Student: The target is imidazole glycerol phosphate synthase subunit hisH from Cyanidium caldarium: MKNIGIINCGMGNLHSVSNAISNIGFNPVIINASKDLVSFACSALVLPGVGSFDLAIDRLEKKNLIEPVKLWIQEDRPFVGICLGLQLLFEGSDEGSKPGLKIFNGYVSQFKHSLVKKVPHMGWNKLYFNRFNTIDNLVPHYFHYDLQPWAYFVHSYYIEPKDCYTFNTTSLTFYGKQKIVSSISYNNILATQFHPEKSGLFGLFILKRFLSSY

The starting binder is a nanobody: EVQLVESGGGLVQAGGSLRLFCAASGFTFSSHFMAWLRQAPGKRREWVAMIHTGGDMVYADSVKDRFTISRDNAKNTVSLQMNSLKPEDTAIYFCATEVWFTDSEFRTDYWGQGTQVTVSS

The two are predicted to dock like this:
């Protein structure tokens, strides 16, 4: 059974992510310090989270996890970002003043009330895929298994990728008049604005397909 | 303002060929996947072909091996070469930006007014 490291940034419900990882046949282990990455011999790393951008960065800094996570990604090792974990991969956020991990070019922006009526974006919403990106290979299997492409969202900010919009975007979602990049994929990174651990069989299917590739 | 203007439609006999053109303006053309859609009388709009920014192409099963999509990033144009036309190909053809799919539908941000293609038996 492969160990999947779940980074504890002190934010969000790690129990839901741990349960999802267990349910798809992997062993979830909690990462509180850089030594945990070595001692557990993790085969993949998950960065979950909800809430404040700056607070998450501060807690990762206090745990000395910023550089180990960056190195993990630079070494092209399997990585999953969930909700805040997607946003932290970018340069920064309108929510705060601290820099992100700067894995991808682009920024995290606040919803504009001229485009959406309610913040946060909370609840189930559809995913739209293209036929050229990695997650598009899941859409044919999804239809074959009769799984619906709906996922659970809860967020007040959204990513605006600078360079990956046409290359790395794997799904879009529409909320009011706002187009949202709801997932990205690049090398061995899968990152979602939605919560696959709370998205029923579809969310578990995506996680299992990605993690089983390694 | 995004504008997509189709041309090249017309009446053709079954087995014949037509070439459609789309002139695009108002956005960074080279950064977008482009597509052709069509809508037959009384039917829902359907996706026909799509072309990646780098030139990779995908086709609907109904037109594969008969239709060829191409793009010219220098001229901001997309074309659709339609060969071995059948009466079932009769439709209004639309040029469109990226097509994004879910279980039973697709979306695109922009599409043109369309050009009529009529294939007689």
């Amino acid at each position: 059974m492969k160990n999947i490291g779940i980074i504890n940034c002190g934010m969000g419900n790690l129990h839901s992510v741990s349960n999802a990882i267990s349910n798809i046949g992997f062993n979830p282990v909690i990462i509180n310090a850089s030594k945990d990455l070595v001692s557990f011999a993790c085969s993949a790393l998950v960065l979950p989270g909800v809430g404040s951008f700056d607070l998450a960065i501060d807690r990762l800094e206090k745990k000395n996890l910023i550089e180990p996570v960056k190195l993990w990604i630079q070494e092209d090792r399997p990585f999953v970002g969930i909700c805040l974990g997607l946003q932290l991969l970018f340069e920064g956020s309108d929510e705060g003043s601290k820099p992100g991990l700067k894995i991808f070019n682009g920024y995290v922006s606040q919803f504009k009330h001229s485009l959406v009526k309610k913040v946060p974006h909370m609840g189930w919403n559809k995913l739209y895929f293209n036929r050229f990106n990695t997650i598009d290979n899941l859409v044919p299997h999804y239809f074959h298994y009769d799984l619906q492409p709906w996922a659970y969202f809860v967020h007040s900010y959204y990513i605006e990728p600078k360079d990956c919009y046409t290359f790395n975007t794997t799904s879009l979602t529409f909320y009011g008049k706002q187009k949202i990049v709801s997932s990205i994929s690049y090398n061995n990174i899968l990152a979602t604005q939605f919560h696959p651990e709370k998205s029923g069989l579809f969310g578990l299917f995506i996680l299992k397909r990605f993690l089983s590739s390694y | 303002e995004v504008q997509l203007v189709e041309s090249g439609g017309g009446l053709v006999q079954a087995g014949g060929s037509l070439r459609l053109f789309c002139a695009a303006s108002g956005f960074t053309f080279s950064s977008h996947f482009m597509a052709w859609l069509r809508q037959a009388p009384g039917k829902r709009r359907e996706w026909v072909a799509m072309i990646h920014t780098g030139g990779d192409m995908v086709y609907a099963d109904s037109v594969k091996d008969r239709f060829t999509i191409s793009r010219d990033n220098a001229k901001n144009t997309v074309s659709l070469q339609m060969n071995s036309l059948k009466p079932e190909d009769t439709a209004i053809y639309f040029c469109a930006t990226e097509v994004w799919f879910t279980d039973s539908e697709f979306r695109t941000d922009y599409w043109g007014q369309g050009t009529q293609v009529t294939v007689s038996s």

Where do they meet?

Tutor: Mainly on target strands and loops around Lys126 to Phe132. In the binder's CDR3, Trp100 lies against target Tyr128, Phe129, Asn130, Thr169 and Leu172, while Phe101 and Thr102 hydrogen-bond to the target's backbone. CDR1 and CDR2 gather around target Phe132. All structures here, and all verdicts on binding, are computed rather than measured. Numbering runs sequentially along each chain, without an antibody scheme.

Student: Gain, loss or no change from the binder mutations His52Ser, Trp100His and Asp103Leu?

Tutor: A large predicted loss. Originally, His52 in CDR2 touches target Phe132, Asp103 in CDR3 touches target Phe143, and Trp100 spreads across its patch. The candidate has no reliable placement, so its contacts are unknown. Smaller side chains at 52 and 100 may cover too little surface.

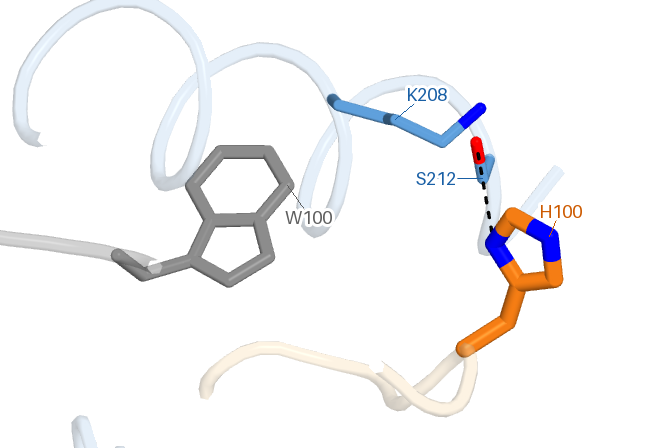
Trp100His with target Lys208 and Ser212, the old binder overlaid on the new pose; the old side chain is gray, the new orange and target residues blue. Only one of the repeated predictions is pictured each time, with dashes for its possible hydrogen bonds; the text goes by what most predictions agree on, which may be fewer bonds.

Student: Briefly, how do His52Ser, Trp100Met and Arg107Leu change binding?

Tutor: They are predicted to erode it severely. Arg107 in CDR3 normally rests on target Tyr128 and Phe174, so all three mutations alter residues that meet aromatic rings. No convincing pose remains, and the blame cannot be divided. The start remains the current lead.

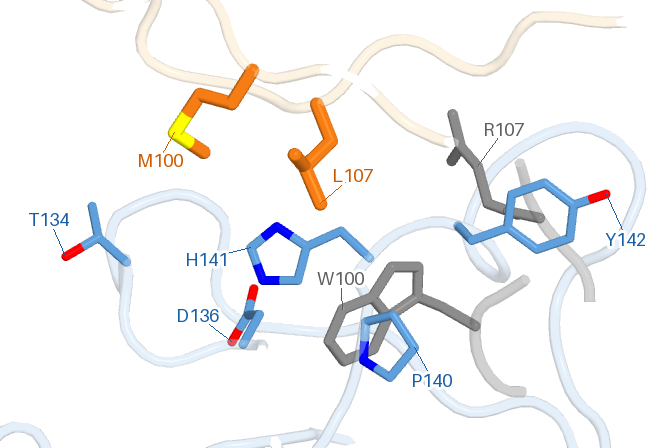
Trp100Met and Arg107Leu with target Pro140, His141 and Tyr142, the old binder overlaid on the new pose.

Student: Suppose someone swaps in Val99Met, Trp100Ser and Phe101Leu. Is that an upgrade?

Tutor: No, a steep predicted downgrade. In the current lead, Val99 grazes target Phe129 and Asn130, while Phe101 pairs backbones with Phe129 and leans on Arg131. Removing two neighboring rings may strip CDR3 of its support, though the candidate's position is too uncertain to show that.

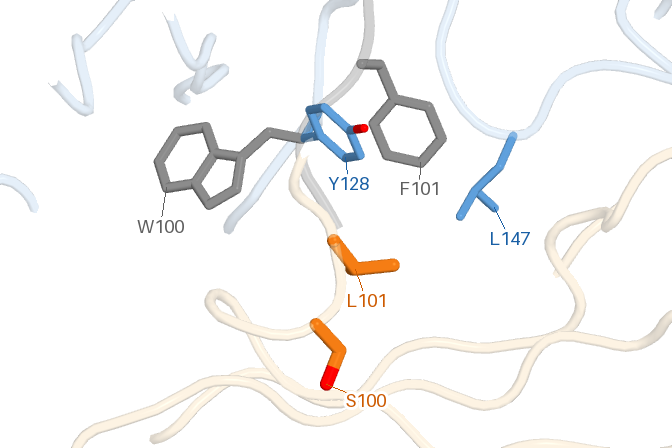
Trp100Ser and Phe101Leu with target Tyr128 and Leu147, the old binder overlaid on the new pose.

Student: Hypothetically, would His52Asn, Met57Thr and Val58Asp make binding worse or better?

Tutor: Better, by prediction. In CDR2, positions 52 and 58 keep their contact with target Phe132, and 57 still only brushes it. Asp58 adds a salt bridge to target Arg131, which valine cannot make. That pairing plausibly helps, although the mutations arrive together. This candidate becomes the current lead.

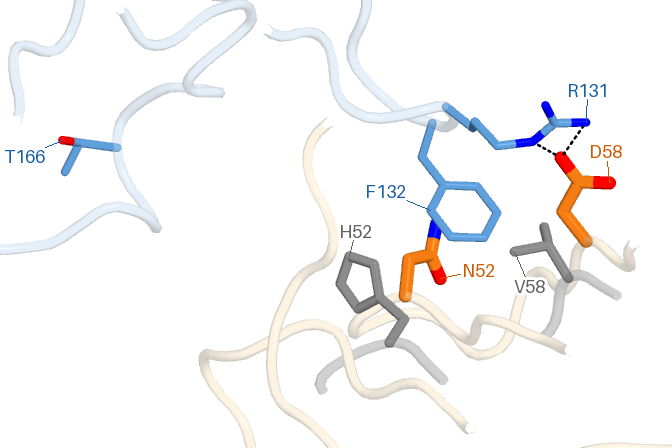
Val58Asp and His52Asn with target Arg131, Phe132 and Thr166.

Student: Is the Val99Leu variant likely to gain or lose affinity?

Tutor: Likely to lose a great deal. Val99 hardly meets target Phe129 and Asn130, yet leucine leaves no dependable pose. The contacts don't explain this; perhaps the longer side chain disturbs the shape of CDR3.

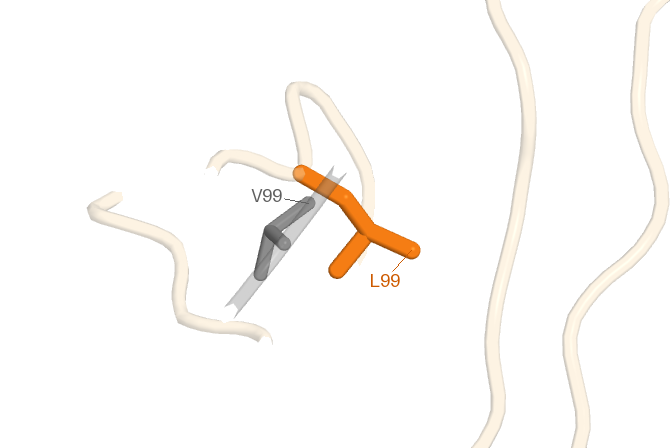
Val99Leu, with no target residue near enough to draw.

Student: Gain, loss or no change from Thr57Met with Glu98Met?

Tutor: A heavy computed loss. Thr57 only skims target Phe132, and Glu98 in CDR3 has no consistent target contact, but the candidate cannot be placed reliably. Since the start accommodates Met57, I suspect Glu98 supports the loop, though this pair cannot establish that.

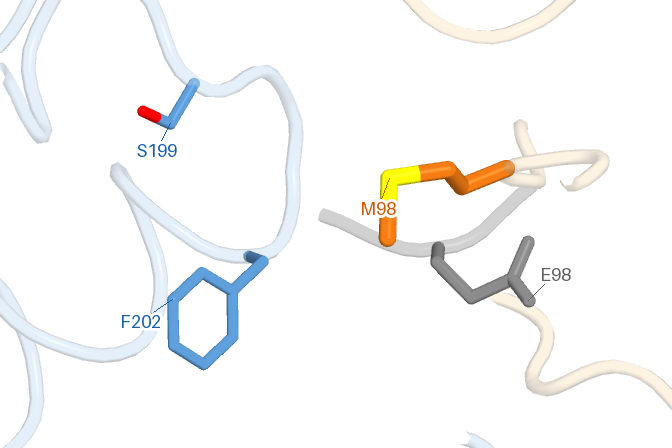
Glu98Met with target Ser199 and Phe202, the old binder overlaid on the new pose.

Student: What do Ser31Tyr and Asp103Phe do to binding?

Tutor: They leave predicted binding about as it is. In CDR1, Ser31 grazes target Cys164 and Tyr165, whereas Tyr31 rests against Asp163 and Tyr165. Asp103 in the current lead only brushes target Phe143, Gln148 and Pro149, and Phe103 settles onto them. Binder Arg107 also gains a hydrogen bond to target Tyr128. The extra contact brings no clear benefit, so neither mutation is kept.

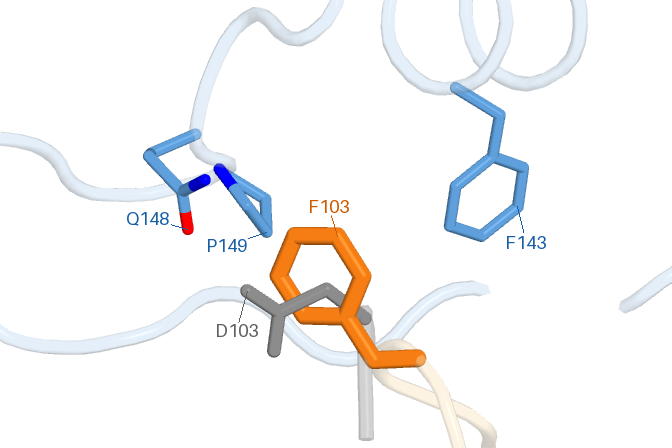
Asp103Phe with target Phe143, Gln148 and Pro149.

Student: Would Trp100Met alone be an upgrade?

Tutor: No, a severe downgrade in the prediction. In the current lead, Trp100 spans target Tyr128, Phe129, Asn130, Thr169, Ser171 and Leu172; with methionine, no trustworthy pose emerges. This isolates position 100. Methionine is hydrophobic too, so the patch probably needs tryptophan's broad, rigid ring.

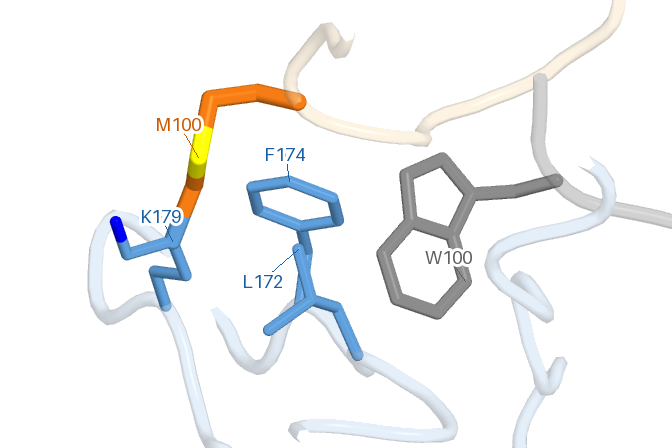
Trp100Met with target Leu172, Phe174 and Lys179, the old binder overlaid on the new pose.

Student: Would Asp56Glu with Asp103Gly make the binder worse or better?

Tutor: Better, as modelled. Position 56 in CDR2 lies against target Phe132 either way. Gly103 replaces aspartate's glancing contacts with a backbone-to-backbone hydrogen bond to target Leu147. Binder Phe101 now reaches target Phe143, although binder Glu105 loses its hydrogen bond to target Tyr128. Glycine's flexibility may let the loop approach more closely, but either mutation could contribute. Both enter the current lead.

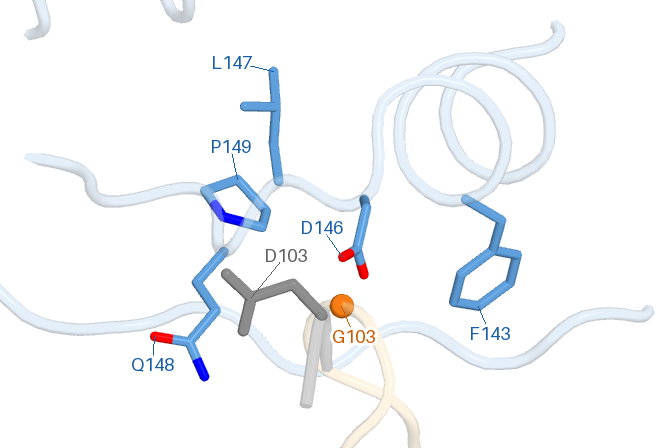
Asp103Gly with target Phe143, Asp146, Leu147, Gln148 and Pro149.

Student: Is Arg107His likely to gain or lose affinity?

Tutor: Likely neither; predicted affinity holds. Histidine meets target Tyr128 and Phe174 as arginine does, suggesting that a full positive charge is unnecessary. Binder Thr102 picks up target Gln148 and binder Gly103 a backbone hydrogen bond to target His144, while binder Phe101 leaves target Phe143. The current lead stands.

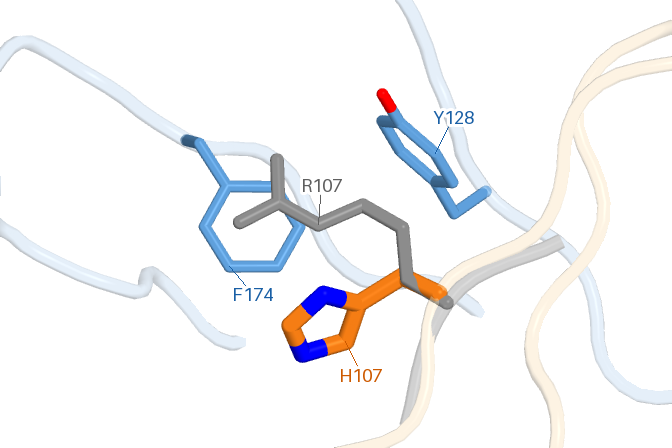
Arg107His with target Tyr128 and Phe174.

Student: Gain, loss or no change from Phe33Trp?

Tutor: A predicted loss. This CDR1 residue keeps target Asn130 and Phe132 and adds Thr166, while binder Ser31 and His32 make new contacts around target Cys164 to Phe167. Those additions don't account for a decline. The bigger ring may shift CDR1 unfavorably, and Phe33 stays.

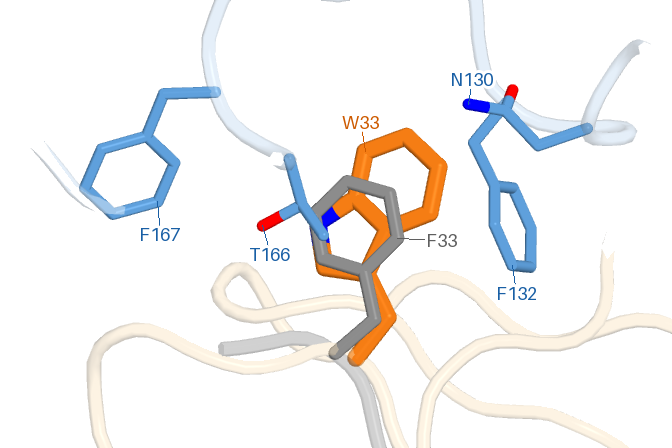
Phe33Trp with target Asn130, Phe132, Thr166 and Phe167.

Student: How does Arg107Tyr change binding?

Tutor: It boosts predicted binding. The target partners are still Tyr128 and Phe174, so the difference may lie in the quality of fit. Tyrosine's ring could suit this aromatic pair better than flexible arginine or the smaller histidine. The current lead takes on Tyr107.

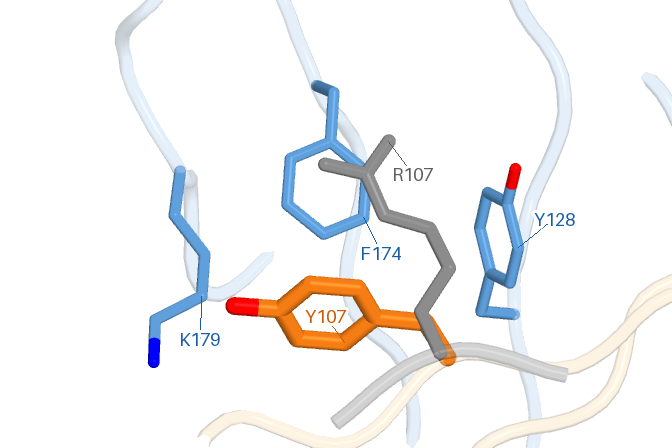
Arg107Tyr with target Tyr128, Phe174 and Lys179.

Student: Suppose Ser31Tyr, Glu56Trp and Thr102Glu go in together. Is that an upgrade?

Tutor: No, a large computed downgrade. Position 31 still meets target Tyr165, but Trp56 scarcely reaches target Phe132, where Glu56 rests. Glu102 stays against target Lys126 and Tyr128 yet lacks threonine's hydrogen bond to the Leu127 backbone. Despite some new packing elsewhere, binder Val99 loses a backbone hydrogen bond to target Asn130, and binder Glu105 its salt bridge to target Lys126. No single mutation can be blamed from this candidate.

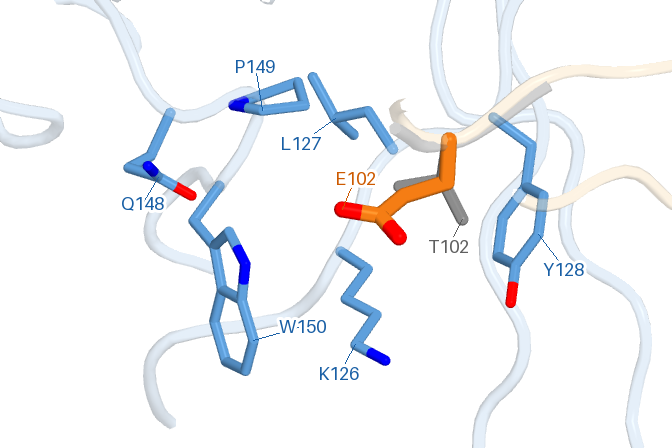
Thr102Glu with target Lys126, Leu127, Tyr128 and Gln148.

Student: Would Thr102Val alone make binding worse or better?

Tutor: Far worse, by prediction. Valine resembles threonine in shape but has no hydroxyl. It touches target Tyr128 and Gln148, while the hydrogen bond to Leu127 disappears. The same Val99 and Glu105 interactions vanish again, and new contacts between binder Thr28 and target Asp163 don't compensate. The hydroxyl probably keeps CDR3 aligned with the target strand.

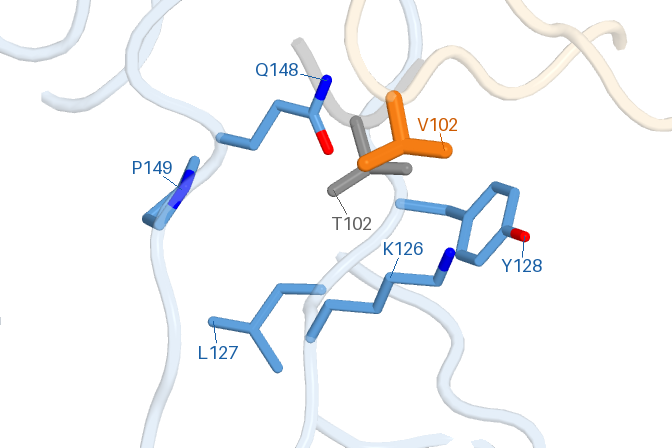
Thr102Val with target Lys126, Leu127, Tyr128 and Gln148.

Student: Which candidate comes out best overall?

Tutor: The one carrying His52Asn, Asp56Glu, Met57Thr, Val58Asp, Asp103Gly and Arg107Tyr: EVQLVESGGGLVQAGGSLRLFCAASGFTFSSHFMAWLRQAPGKRREWVAMINTGGETDYADSVKDRFTISRDNAKNTVSLQMNSLKPEDTAIYFCATEVWFTGSEFYTDYWGQGTQVTVSS

It is predicted to bind far better than the start, with moderate confidence in the modelled interface.

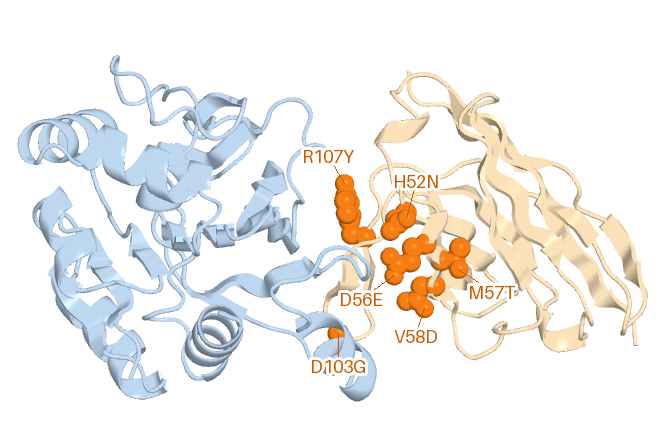
The whole final complex, target pale blue and binder pale orange, with side chains that differ from the start as orange spheres.

Student: So what does this target want from a binder?

Tutor: The predictions favor a CDR3 fitted along the target's Lys126 to Phe129 strand, with a broad tryptophan at 100, Phe101 pairing backbones, and threonine's hydroxyl at 102. Tyrosine at 107 suits target Tyr128 and Phe174, while binder Glu105 and Asp109 pair with target Lys126 and Lys179. Binder Phe33, Met50, Asn52 and Glu56 surround target Phe132. Aspartate at 58, facing target Arg131, and glycine at 103 also look favorable, though each comes with other mutations.

The predictions argue against shrinking Trp100, removing the hydroxyl at 102, or enlarging Val99 or Phe33. Added contact alone is a poor guide here: shape and well-placed polar groups appear to matter more.